Q: An isoleucine on a target helix sits ringed by nanobody side chains. The target is a barstar (barnase inhibitor) domain-containing protein from Pontibacter.

Its sequence is: MPVFQNTPEEWQRLDWSILQNGYTCLYSRPEFLIIDISWFRKERYRVMEFDCSRWAEEQKMHDELKQKLRFPDTYASNFGALKESLKEITVTGKGMVLVLHHFDTVEKETAQILLDILSKASQWHLLLGERLLTLLQVDDPQITYEPVGARPIAWNPHEWLDIP

The starting nanobody is: QVQLQESGGGLVQPGGSLRLSCAASGFTFSKSFMYWVRQAPEKGLEWVSVIEPNTDTAYYADSVKGRFTVSRDNAKNTLYLQMNSLKPEDAAQYYCAKPTDYYKPGSKDVRGQGTQVTVSS

How do they meet?

A: Binder F33, V50 and P99 surround that isoleucine, I35, with each chain numbered sequentially. All structures and binding outcomes here are computational estimates, not measurements.

Q: True or false: A to Y at position 97, in the binder's CDR3, strengthens binding.

A: False; predicted binding gets weaker. A97 has no stable target contact, and the candidate cannot be placed reliably, so contacts leave the loss unexplained. The start remains the parent sequence, which changes only when a candidate improves on it.

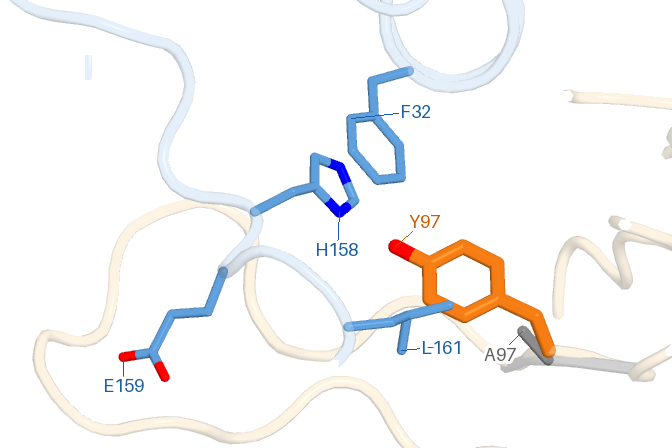
A to Y at position 97, overlaid on the parent pose, with the old side chain gray, the new orange, and target F32, H158, E159 and L161 blue. In every panel, a dashed line is a polar contact in that particular model; the text goes by what most predictions agree on, which may be fewer bonds.

Q: Does V to L at position 50, in CDR2, leave affinity intact?

A: Predicted affinity actually increases, and L50 carries forward. Valine touches target E31 and I35, whereas leucine lies against I34 and I35. That greasier match may outweigh losing binder L45's contact with target I163 and binder E52's hydrogen bond to target S38.

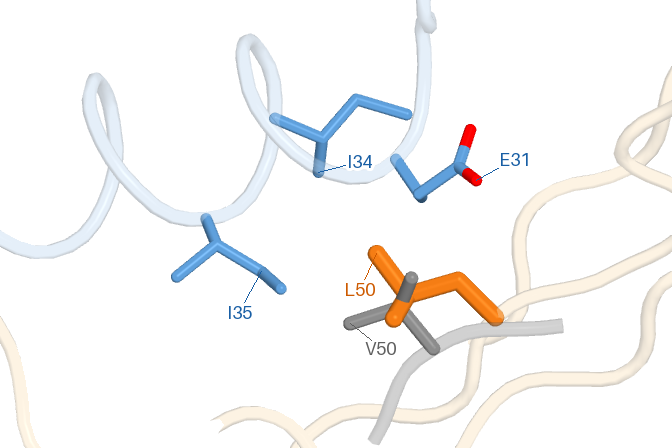
V to L at position 50, beside target E31, I34 and I35.

Q: Does D to I at position 109, in CDR3, make the binder less effective?

A: Yes, far less effective in the prediction. D109 rests against target F32, while the candidate has no dependable pose. The position may need a polar side chain.

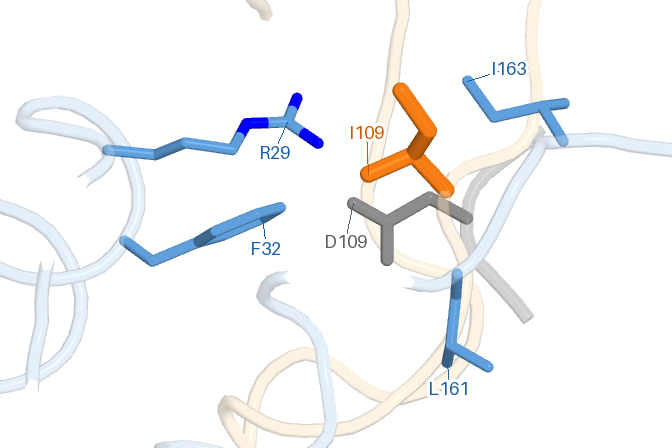
D to I at position 109, overlaid on the parent pose near target R29, F32, L161 and I163.

Q: Is F to S at position 33, in CDR1, an improvement?

A: No, a large predicted regression. The ring covers target I35, but serine makes no lasting contact. The pose shifts and binder Y35 reaches I35, apparently without making up for the missing ring.

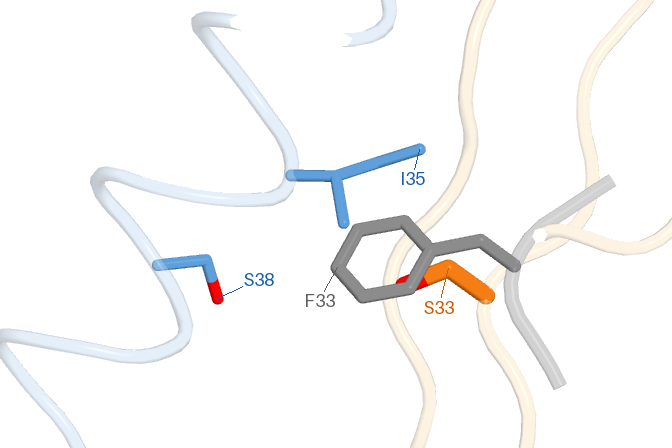
F to S at position 33, beside target I35 and S38.

Q: Is Y to N at position 35, in CDR1, a gain or a loss?

A: Seemingly a large loss, as modelled. Tyrosine lies against target E31 and F32, while asparagine, probably too short, only grazes E31. Binder D109 also loses contact with F32.

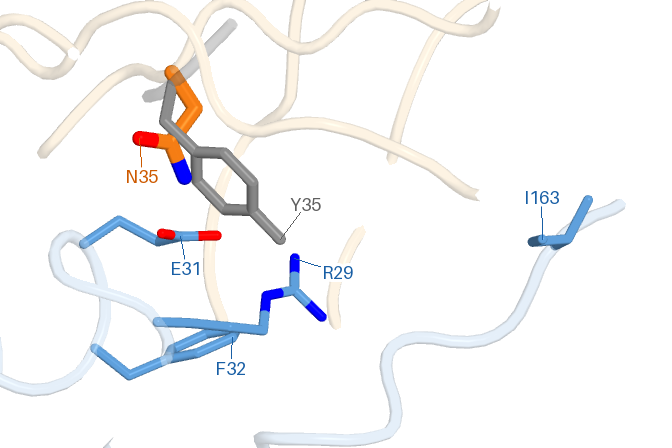
Y to N at position 35, beside target R29, E31, F32 and I163.

Q: Does L to T at position 50 enhance affinity over the parent sequence?

A: No, predicted affinity is greatly diminished. No reliable pose emerges, but threonine is plausibly too small and polar to replace leucine against target I34 and I35.

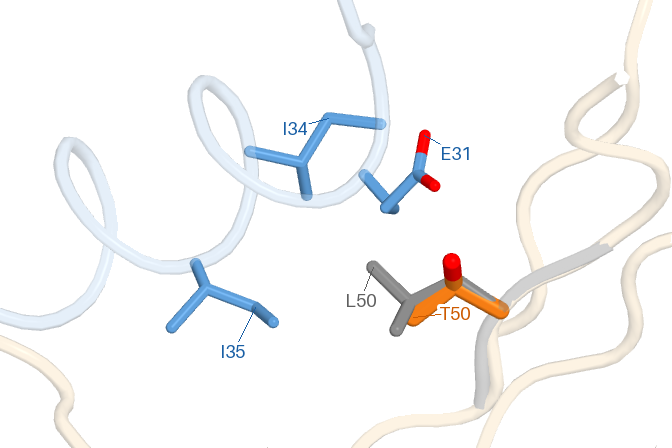
L to T at position 50, overlaid on the parent pose near target E31, I34 and I35.

Q: True or false: D to N at position 109 strengthens binding.

A: True, computed binding improves, and N109 joins the parent sequence. It keeps the contact with target F32 and adds a backbone-to-backbone hydrogen bond with target L161. Dropping the charge while staying polar may help the loop settle there.

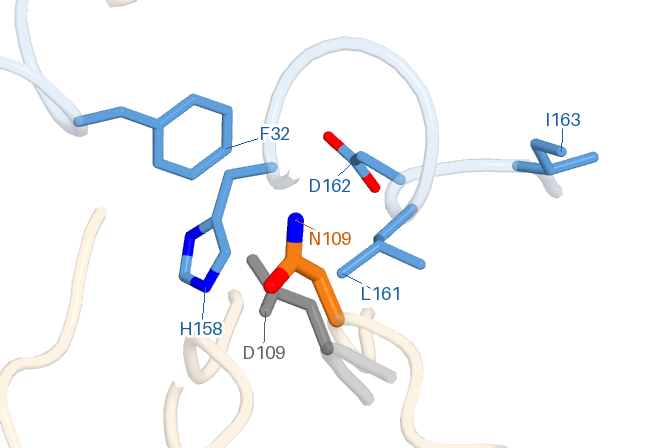
D to N at position 109, beside target F32, L161 and D162.

Q: Does Y to E at position 35 leave affinity intact?

A: No, predicted affinity drops sharply. The ring's packing against target E31 and F32 gives way to a negative charge near E31, which probably repels it. Binder N109 also parts from F32.

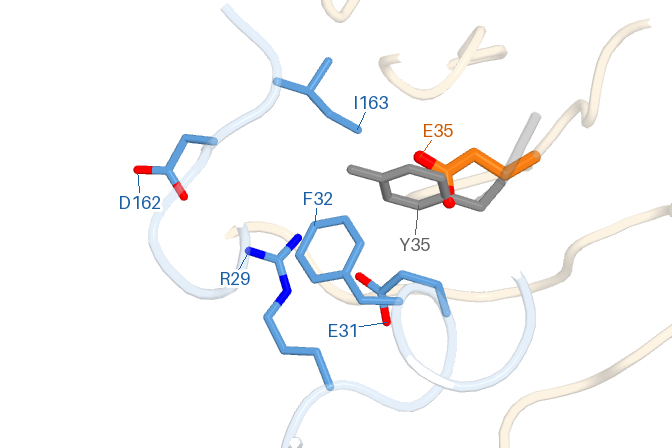
Y to E at position 35, beside target R29, E31 and F32.

Q: Does L to Y at position 50 make the binder less effective?

A: Yes, it is predicted to be far less effective. With no trustworthy pose the reason is uncertain, but tyrosine may be too bulky where leucine fits against target I34 and I35.

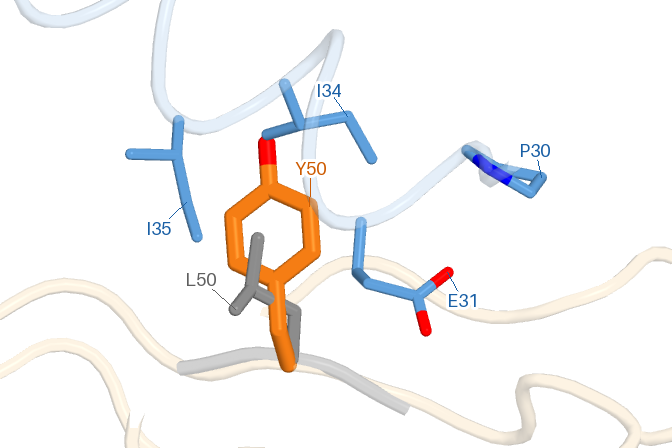
L to Y at position 50, overlaid on the parent pose near target P30, E31, I34 and I35.

Q: Is Y to D at position 103, in CDR3, an improvement?

A: Yes, a predicted improvement, and D103 carries forward. Tyrosine lies along target Q12, R13, L14, S17 and P157. Aspartate instead forms a hydrogen bond to target W39 and a salt bridge with K42, which appear to outweigh the like charge of nearby E43. Binder Y35, L45 and N109 also gain contacts with target D162, though some packing on target F32 and S38 is lost.

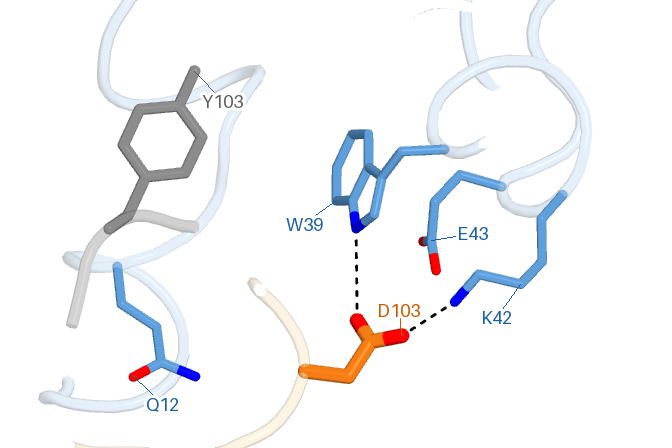
Y to D at position 103, with the old binder overlaid on the new pose near target Q12, W39, K42 and E43.

Q: Is K to E at position 104, in CDR3, a gain or a loss?

A: Seemingly neither; the prediction is a wash, so K104 stays. Lysine only brushes target Q12 and glutamate holds no contact, which may be why reversing the charge matters little.

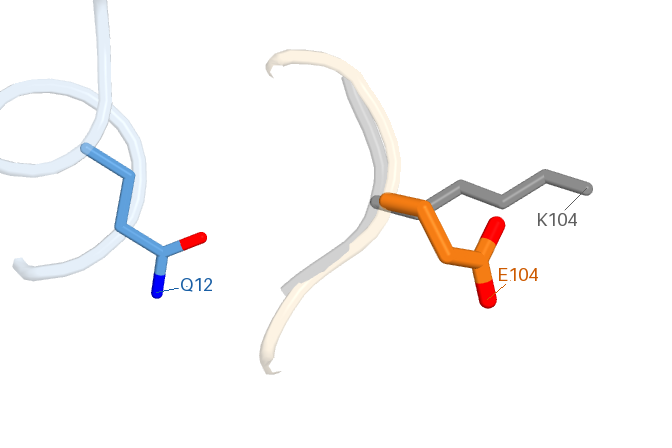
K to E at position 104, near target Q12.

Q: Does Y to T at position 102, in CDR3, enhance affinity over the parent sequence?

A: No, expected affinity is much diminished. Tyrosine nestles among target L14, D36, W39 and H158, hydrogen bonding to D36 and H158. Threonine merely skims Q12, W39 and H158, and binder D103 loses its bonds to target W39 and K42.

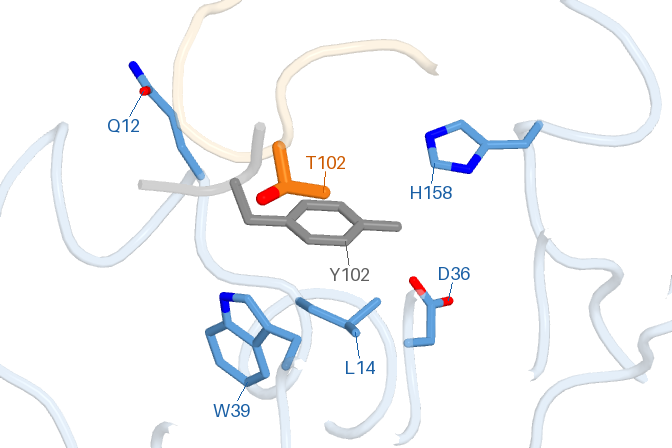
Y to T at position 102, beside target Q12, L14, D36, W39 and H158.

Q: True or false: Y to L at position 102 strengthens binding.

A: False; predicted binding is essentially unchanged, and Y102 stays. Leucine gives up tyrosine's hydrogen bonds but still presses against target W39, and binder D103 keeps its partners. Set beside threonine, this suggests that hydrophobic bulk matters more here than a hydroxyl.

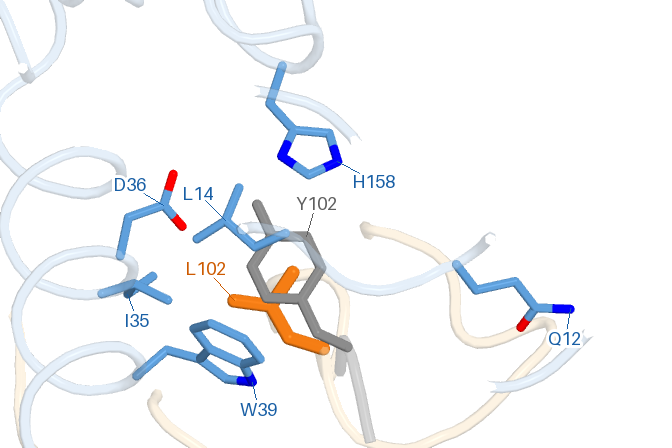
Y to L at position 102, beside target L14, D36, W39 and H158.

Q: Does D to F at position 103 leave affinity intact?

A: No, modelled affinity drops. Phenylalanine lies along target Q12, R13, L14 and S17, much as tyrosine does. That packing seems a poor trade for aspartate's bonds to target W39 and K42.

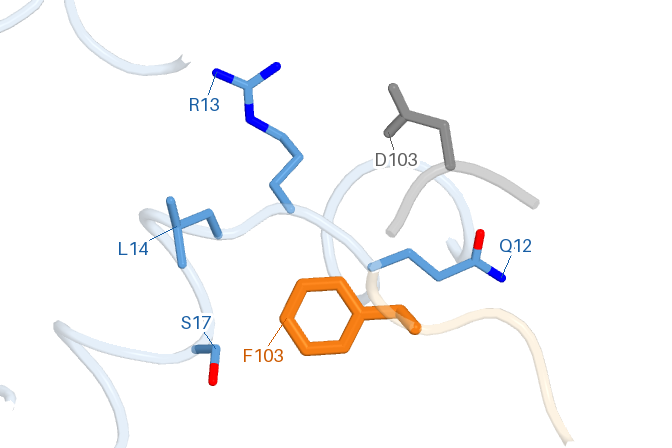
D to F at position 103, with the old binder overlaid on the new pose near target Q12, R13, L14 and S17.

Q: Does Y to I at position 59, in CDR2, make the binder less effective?

A: Yes, far less effective by prediction. Tyrosine leans on target I34, whereas isoleucine meets I35 in a shifted pose. Binder Y35 and L45 lose target D162, and binder Y102 loses its packing on target H158, so the ring may help orient the whole nanobody.

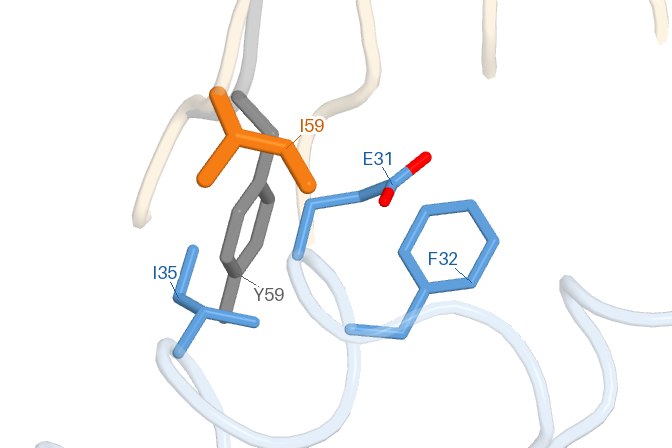
Y to I at position 59, with the old binder overlaid on the new pose near target E31, F32 and I35.

Q: Which candidate is best overall?

A: The one combining the replacements V to L at position 50, D to N at position 109 and Y to D at position 103. Its predicted binding is far better than the start's, with a confidently modelled interface.

Its sequence is: QVQLQESGGGLVQPGGSLRLSCAASGFTFSKSFMYWVRQAPEKGLEWVSLIEPNTDTAYYADSVKGRFTVSRDNAKNTLYLQMNSLKPEDAAQYYCAKPTDYDKPGSKNVRGQGTQVTVSS

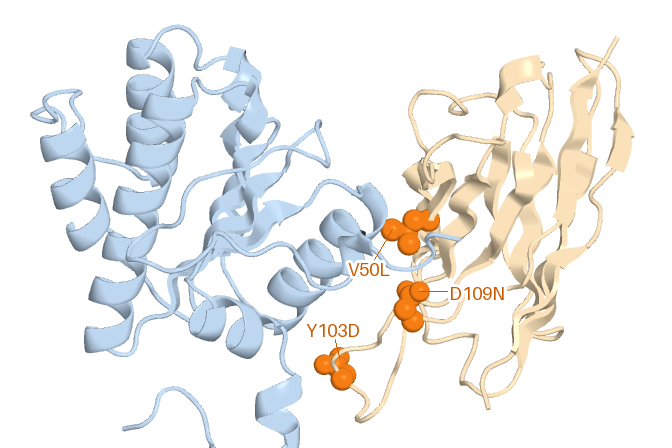
The final complex, with the target pale blue, the binder pale orange and the replaced side chains as orange spheres.

Q: What does this target want from a binder?

A: The predictions favor covering the target's helical E31, F32, I34 and I35 with aromatic rings at binder positions 33, 35 and 59, plus a medium-sized aliphatic side chain, leucine, at 50. In CDR3 they favor tyrosine or leucine at 102 against target W39, aspartate at 103 for target W39 and K42, and neutral, polar asparagine at 109 beside target L161 and D162.

They disfavor removing the rings at binder positions 33, 35 and 59, placing an acid next to target E31, and using threonine at 50 or 102, tyrosine at 50 or 97, an aromatic at 103, or isoleucine at 109.